The binder covers a largely hydrophobic stretch of β-strands on its target, together with the loops and helix edges around it. The target is 2-amino-4-hydroxy-6-hydroxymethyldihydropteridine pyrophosphokinase from Alphaproteobacteria, an enzyme of folate biosynthesis, and the binder is a 121-residue nanobody. Nothing here is measured in a laboratory: both the structures and the effect of each mutation are computed.

The target sequence is: MNRTSILIGIGANLSPDGYATPREGCEAAIASLADLGIDVVAVSPWYETAPVPVSDQPWFNNAVIAATTSMSAADALAALHRVEARFGRIRTVRNAARVLDLDLLDYGGLTYDDDNISIPHPRLHERAFVLLPMRDVAPGYSHPVSGLGIDDLIAALPGDQQIRKAD

The starting nanobody is: EVQLVESGGGLVQPGGSLRLSCAASGFTFPDYLYSWVRQAPGKGLEWIGRINKDGSTDYNPSLKSLVTISRDNSKNTLYLQMNSLRAEDTATYYCATMRTDKKTLRLSIYWGQGTTVTVSS

Modelled complex:
């Protein structure tokens, strides 16, 4: 079987058109991934996270998704961008807050760093809204560059990130 | 070696109920989060829900009223209770978890061979 295990970060602080809450928008985006060749196997608990920098914007809903795909890293990333476009932007406002973000966090434990794709994201290790849900779904995660396990990464987080598990 | 073995599938009439089991071995069962997923004939995988280490659960909203996931850490076993079954619930059902592959040191998804549920008159 030529399928690759991947980790995807998902986040939103605004509701896409047609959805009552940011989380419902995220759940619909997750449900749409199978049509694009990304088979969802696990969804982490959801977290609520404060905007950075602190602002009047609504808090974000964040989770990490474990999935499989037969697509390349580049094609998987392109598929995520298509879902973001479908659920995530208000096209009539320049620089409007993004409604929904999807990030390719891990692709088979491999490192990609070229002009078009960077996996893992260079600042992944700085982000509680990635690391906490990642620990829940993938407690064995090790960063492919540093070799640090998920608990060590969390221990090294900057101390100014407001985050809580959602109900 | 990590093993997950699903069981309890079979033929059931519409409106019926069925409980599936997933027996786990080769690892420290209580330390992990587990998912149930299914695949209908000719379709992709559909995530059903997860159960956390502490026993709390979350479900695919489209299935939430029909399913309940539980775990028995003393038996290293997961359960999927399904009620009010419909023809569209015909699928192969899998349990899954994520673990580090000892040989490659890469994170991998592990799942069993699945158990087939057929909902038919």
């Amino acid at each position: 079987m030529n399928r690759t295990s991947i980790l995807i970060g998902i986040g939103a602080n605004l509701s896409p058109d047609g959805y009552a809450t940011p989380r419902e928008g995220c759940e619909a985006a997750i449900a749409s991934l199978a049509d694009l060749g990304i088979d969802v196997v696990a969804v982490s608990p959801w977290y609520e996270t404060a905007p950075v920098p602190v602002s009047d914007q609504p808090w974000f809903n964040n989770a990490v998704i474990a999935a499989t795909t037969s697509m390349s890293a580049a094609d998987a990333l392109a598929a995520l961008h298509r879902v973001e476009a479908r659920f995530g932007r208000i096209r009539t406002v320049r620089n409007a807050a993004r409604v929904l973000d999807l990030d390719l966090l891990d692709y088979g434990g491999l490192t990609y760093d070229d002009d078009n794709i960077s996996i893992p994201h260079p600042r992944l290790h700085e982000r509680a809204f990635v690391l906490l849900p990642m620990r829940d779904v993938a407690p064995g995660y090790s960063h492919p560059v540093s070799g640090l396990g998920i608990d060590d990464l969390i221990a090294a987080l900057p101390g100014d990130q407001q985050i809580r598990k959602a109900d | 070696e990590v093993q997950l073995v699903e069981s309890g599938g079979g033929l059931v009439q519409p409106g019926g109920s069925l409980r599936l089991s997933c027996a786990a071995s080769g690892f420290t069962f209580p330390d992990y989060l587990y998912s149930w997923v299914r695949q209908a004939p000719g379709k992709g995988l559909e995530w059903i829900g997860r159960i956390n280490k502490d026993g709390s659960t979350d479900y695919n909203p489209s299935l939430k009223s029909l399913v309940t996931i539980s775990r028995d850490n003393s038996k290293n076993t997961l359960y999927l209770q399904m009620n009010s079954l419909r023809a569209e619930d015909t699928a192969t059902y899998y349990c899954a978890t994520m673990r580090t592959d000892k040989k490659t040191l890469r994170l991998s998804i592990y799942w069993g061979q699945g158990t087939t549920v057929t909902v038919s008159s």

Residues are numbered sequentially along each chain, without an antibody numbering scheme. Each candidate adds one mutation to the parent sequence, meaning the best design up to that point.

The first candidate carries M98Y in CDR3, where methionine rests against target Ala66. With the binder so modified, its predicted affinity falls sharply. No reliable pose emerges, possibly because a rigid aromatic ring cannot fit where the flexible methionine lies.

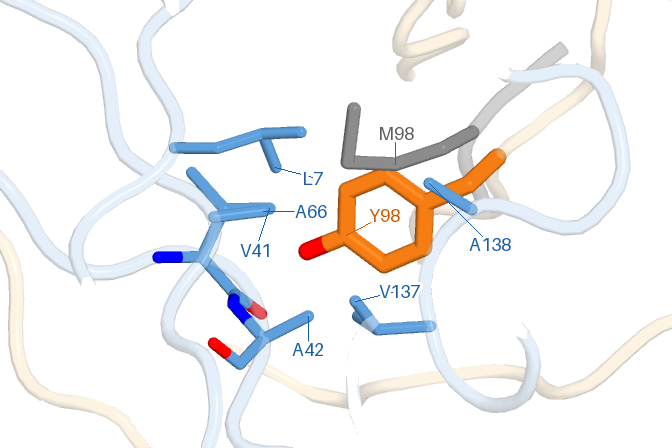
M98Y overlaid on the parent pose near target Leu7, Val41 and Ala66, with the old side chain gray, the new one orange and target residues blue. Each close-up shows one of several predicted models, with close polar atoms joined by dashes; the discussion ignores those that don't recur across predictions.

Y34F removes the hydroxyl from a CDR1 tyrosine that makes no lasting contact with the target. The computed verdict is improved binding, and this candidate becomes the parent sequence. Phe34 makes no lasting contact either, so the interface does not explain the gain.

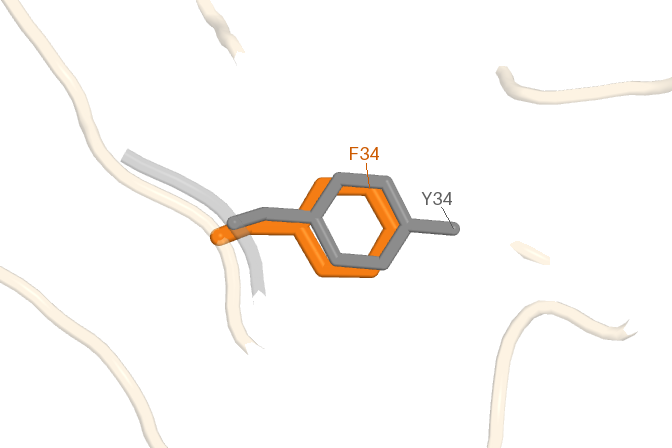
Y34F, with no target residue near enough to be drawn.

S35I replaces the neighboring serine, which hydrogen-bonds to the backbone of target Val41. If the binder acquires it, the complex is expected to be much less stable. The nanobody is no longer placed with confidence. Isoleucine lacks the hydroxyl for that bond and probably crowds the strand.

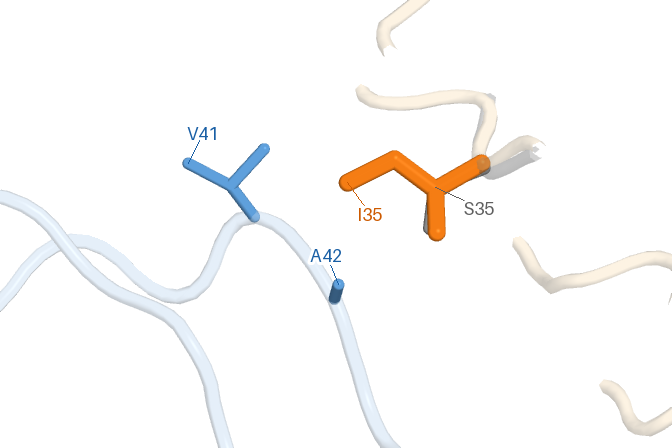
S35I overlaid on the parent pose, beside target Val41 and Ala42.

In CDR2, R50L replaces an arginine that hydrogen-bonds to the backbone of target Val43 and Ser44 and lies against Ser44 and Pro45. Predicted affinity drops steeply, and no dependable binding mode remains. The likely cause is that a leucine side chain offers nothing to backbone carbonyls.

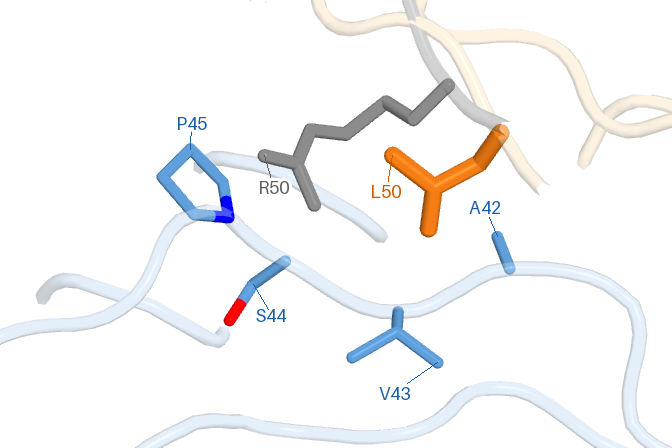
R50L with target Ala42, Val43, Ser44 and Pro45.

I109L shifts a branch point in a CDR3 side chain nestled against target Val41, Ala66 and Ala67. The modelled verdict is greatly reduced binding, with no convincing pose. Since size and hydrophobicity are preserved, the site appears sensitive to the shape of isoleucine.

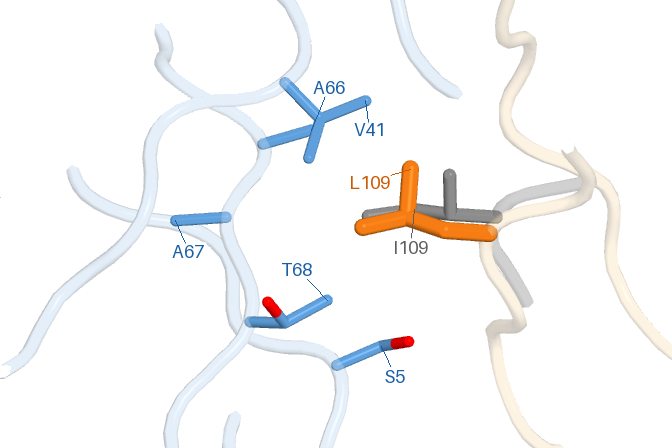
I109L among target Ser5, Val41, Ala66, Ala67 and Thr68.

I109H substitutes an imidazole for the same isoleucine beside target Val41, Ala66 and Ala67. The resulting complex is predicted to be far less stable, and its geometry is uncertain. A flat, polar ring is presumably a poor match for these small aliphatic residues.

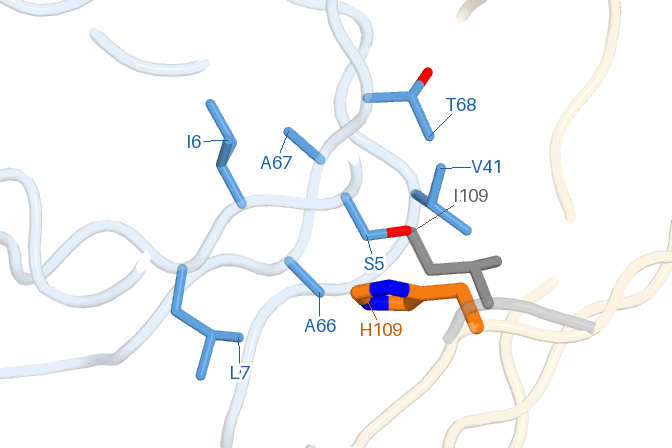
I109H overlaid on the parent pose, near target Ser5, Leu7, Val41 and Ala67.

N52F enlarges a CDR2 asparagine that only grazes target Pro45. Computed affinity falls a long way, and the binder finds no well-defined position. There may be too little room here for a phenyl ring.

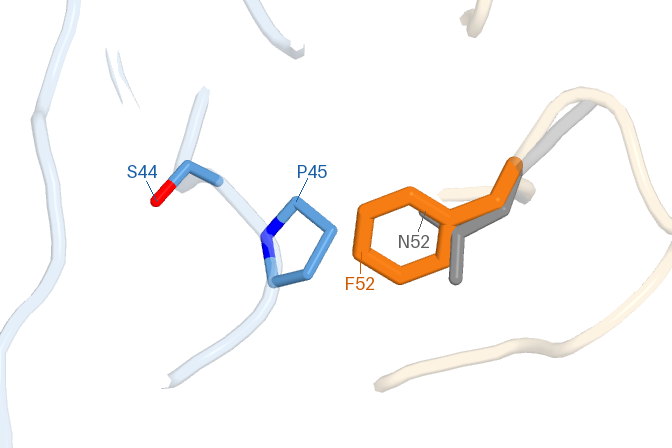
N52F overlaid on the parent pose, beside target Ser44 and Pro45.

L33Q puts an amide in CDR1, where leucine leans on Asp136 and Val137 of a target helix. The prediction is for much weaker binding. No trustworthy pose is available to inspect, but glutamine would plausibly cover the valine less well and be costly to strip of water.

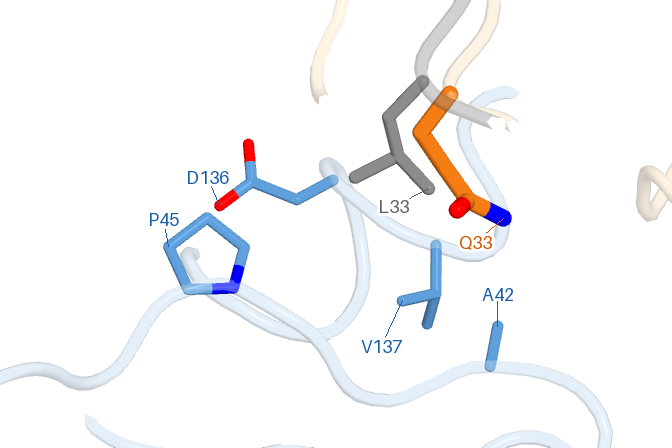
L33Q with target Ala42, Pro45, Asp136 and Val137.

S35F exchanges the serine bonded to the backbone of target Val41 for an aromatic residue. With this mutation, the modelled complex is much less stable and has no clear arrangement. As with isoleucine, added bulk and a missing hydrogen bond are the probable causes.

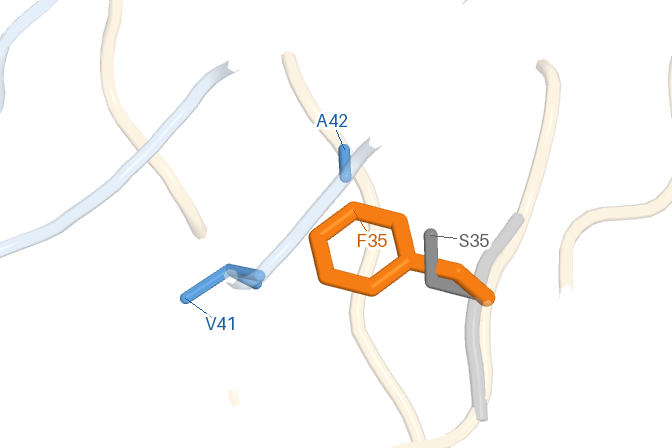
S35F overlaid on the parent pose, next to target Val41 and Ala42.

R106Y alters a CDR3 arginine that lies on target Gly108 and hydrogen-bonds to its backbone. Expected affinity declines severely, and the binder cannot be positioned reliably. Tyrosine may lack the reach and flexibility to meet the backbone of this loop.

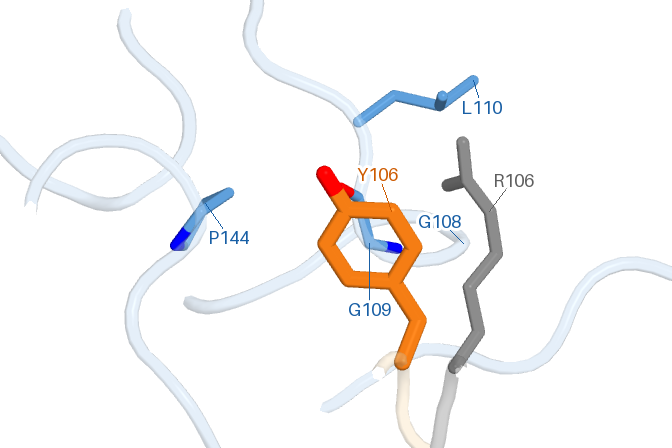
R106Y with target Gly108, Gly109, Leu110 and Pro144.

N52G removes the side chain that brushes target Pro45. The computed verdict is greatly improved binding, and the mutation joins Y34F in the parent sequence. Gly52 has no persistent contact of its own, but binder Asp54 gains a salt bridge to target Lys165, binder Asp58 a hydrogen bond to target Trp46, and binder Trp47 contact with target Val41. Binder Arg50 meanwhile lets go of target Ser44. Taken with N52F, this suggests that a small, flexible residue allows CDR2 to settle more favorably.

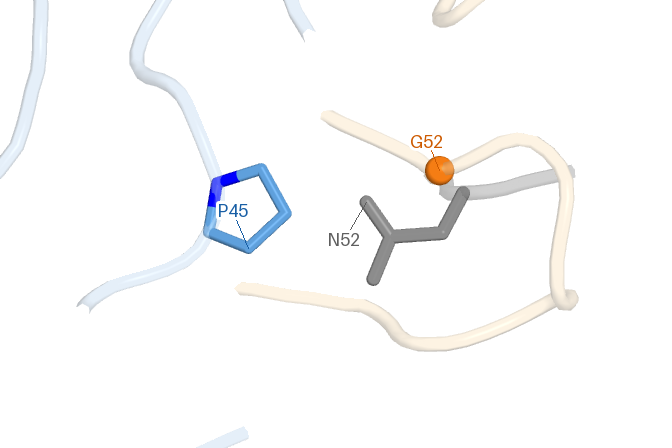
N52G beside target Pro45.

S35Y trades the small serine, with its bond to the backbone of target Val41, for a phenol. On acquiring it, the binder is predicted to form a far less stable complex. Tyr35 presses on target Val41 and Ala42 and hydrogen-bonds to the backbone of Val137. Although other packing is gained, binder Tyr32 leaves target Pro139, and salt bridges to target Lys165 and Asp167 disappear. All the replacements at position 35 thus point to a space suited to a small hydrogen-bonding residue.

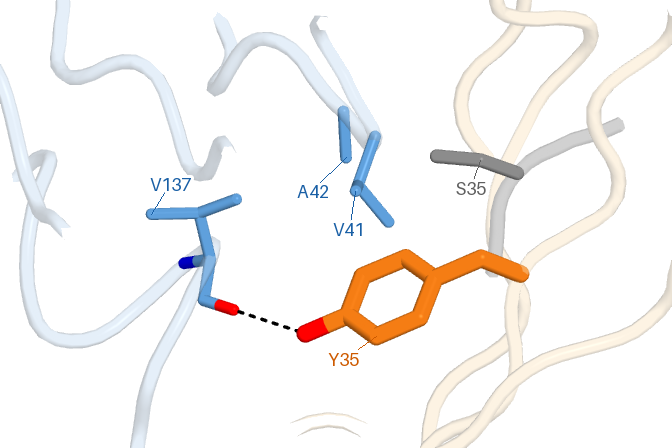
S35Y with target Val41, Ala42 and Val137.

I109K introduces a charge where isoleucine now touches target Ser5, Val41 and Ala67. Modelled affinity plunges, leaving no credible pose. Burying an ammonium group against this uncharged patch is probably unfavorable.

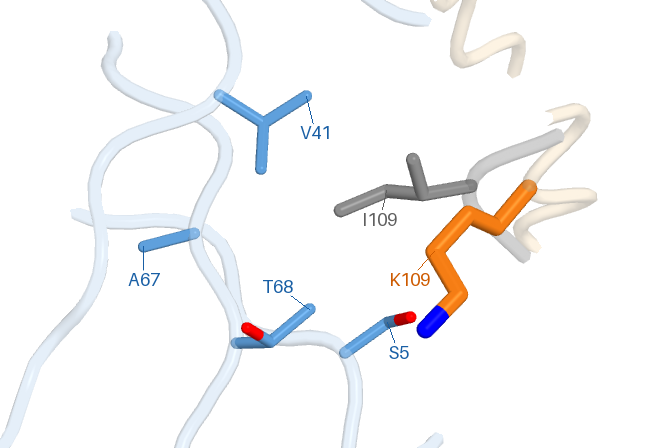
I109K overlaid on the parent pose, near target Ser5, Val41, Ala67 and Thr68.

D58N neutralizes a CDR2 aspartate that forms a salt bridge with target Arg23 and a hydrogen bond with Trp46, while sitting near the target's acidic Glu27 and Asp167. The predicted result is greatly reduced binding. Asn58 makes neither bond and only skims Glu27, Trp46 and Asp167. The carboxylate's attractions seem to outweigh any repulsion from its neighbors.

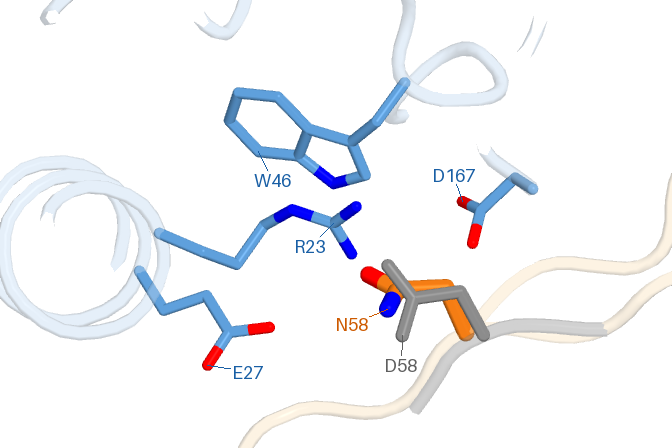
D58N among target Arg23, Glu27, Trp46 and Asp167.

L105R changes a CDR3 leucine that has no consistent partner on the target. Given this mutation, the complex is expected to be more stable, and it is carried into the parent sequence. Arg105 lies against target Ser142 and hydrogen-bonds to it, while binder Arg106 gains packing on target Gly108. A long polar side chain apparently engages a loop that leucine leaves unused.

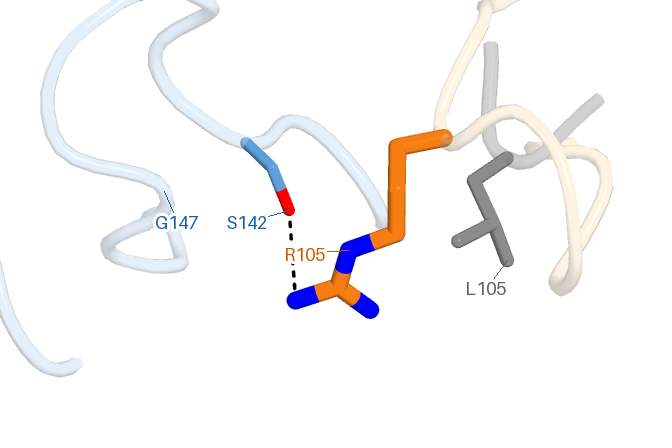
L105R with target Ser142 and Gly147.

R50V shortens the arginine that, in the current parent sequence, bonds to the backbone of target Val43 and Ser44 and rests on Val43 and Pro45. Predicted affinity falls. Val50 scarcely reaches target Val43, and CDR3 gains contact with target Ala42 but loses packing on Gly108 and Ala67. Lost backbone hydrogen bonds would account for both this and R50L, although the larger penalty for leucine arises in a different parent.

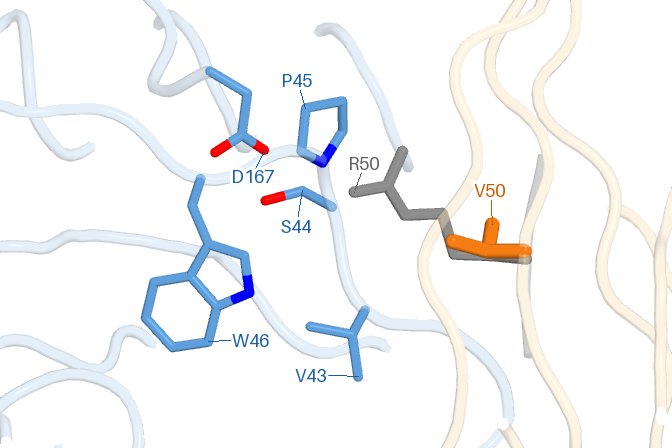
R50V with target Val43, Ser44, Pro45, Trp46 and Asp167.

M98L places a branched side chain where methionine now meets target Leu7 and Ala66. The computed verdict is essentially unchanged binding, so the parent sequence keeps methionine. Leu98 retains the contact with Ala66 but not Leu7. Set beside M98Y, this suggests that the site accepts a medium-sized aliphatic residue more readily than a bulky ring.

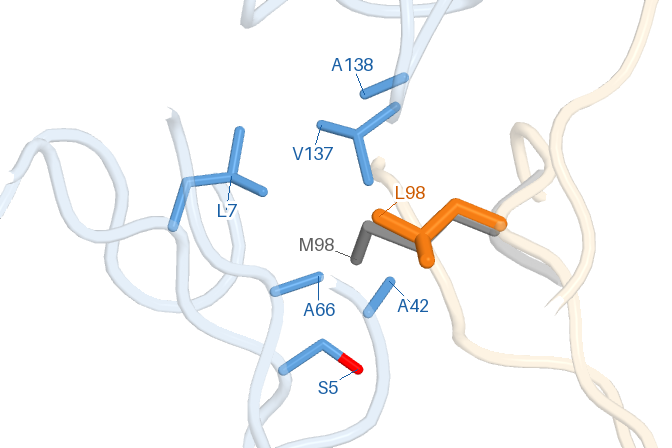
M98L near target Leu7, Ala42, Ala66 and Val137.

I109S puts a small polar residue in place of the isoleucine that contacts target Ser5, Val41, Ala67 and Thr68 and bonds to Ser5 through its own backbone. With serine here, the complex is predicted to be far less stable. Ser109 keeps the backbone bond but packs only against Val41, and new contacts from binder Met98 and Leu107 evidently do not compensate. Together with the leucine, histidine and lysine candidates, this implies a need for both hydrophobic bulk and a particular shape.

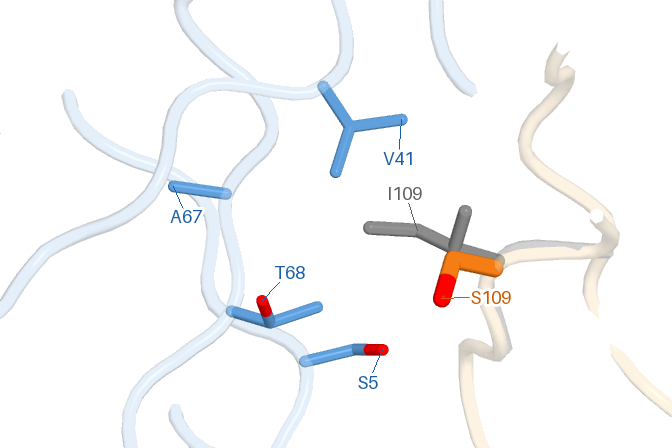
I109S with target Ser5, Val41, Ala67 and Thr68.

The best design overall combines Y34F, N52G and L105R. It is predicted to bind far better than the starting nanobody, and its interface is modelled with confidence.

Its sequence is: EVQLVESGGGLVQPGGSLRLSCAASGFTFPDYLFSWVRQAPGKGLEWIGRIGKDGSTDYNPSLKSLVTISRDNSKNTLYLQMNSLRAEDTATYYCATMRTDKKTRRLSIYWGQGTTVTVSS

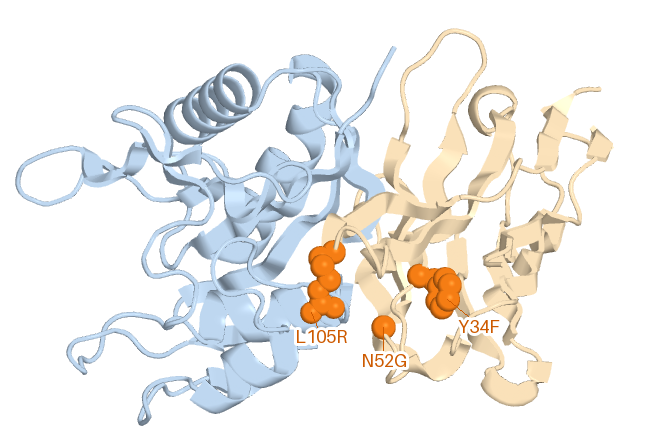
The whole final complex, with the target pale blue, the binder pale orange and side chains that differ from the start as orange spheres.

Against this target, the predictions favor a closely fitted hydrophobic center. Binder Val37, Trp47, Ile109 and Trp111 gather around target Val41, although only position 109 among these is varied, and there isoleucine far outranks every alternative tried. Methionine or leucine at position 98 suits target Ala66, and leucine at position 33 suits the helix bearing target Val137.

Around that center, the predictions favor side chains that hydrogen-bond to the target backbone, namely binder Ser35, Arg50 and Arg106. They also favor a carboxylate at position 58 facing target Arg23 and Trp46, an arginine at 105 reaching target Ser142, glycine at 52 and, for reasons the contacts leave open, phenylalanine at 34. The changes they disfavor are large side chains at 35 and 52, tyrosine at 98 or 106, polar residues at 33 and 109, aliphatic replacements for Arg50, and loss of the charge on Asp58.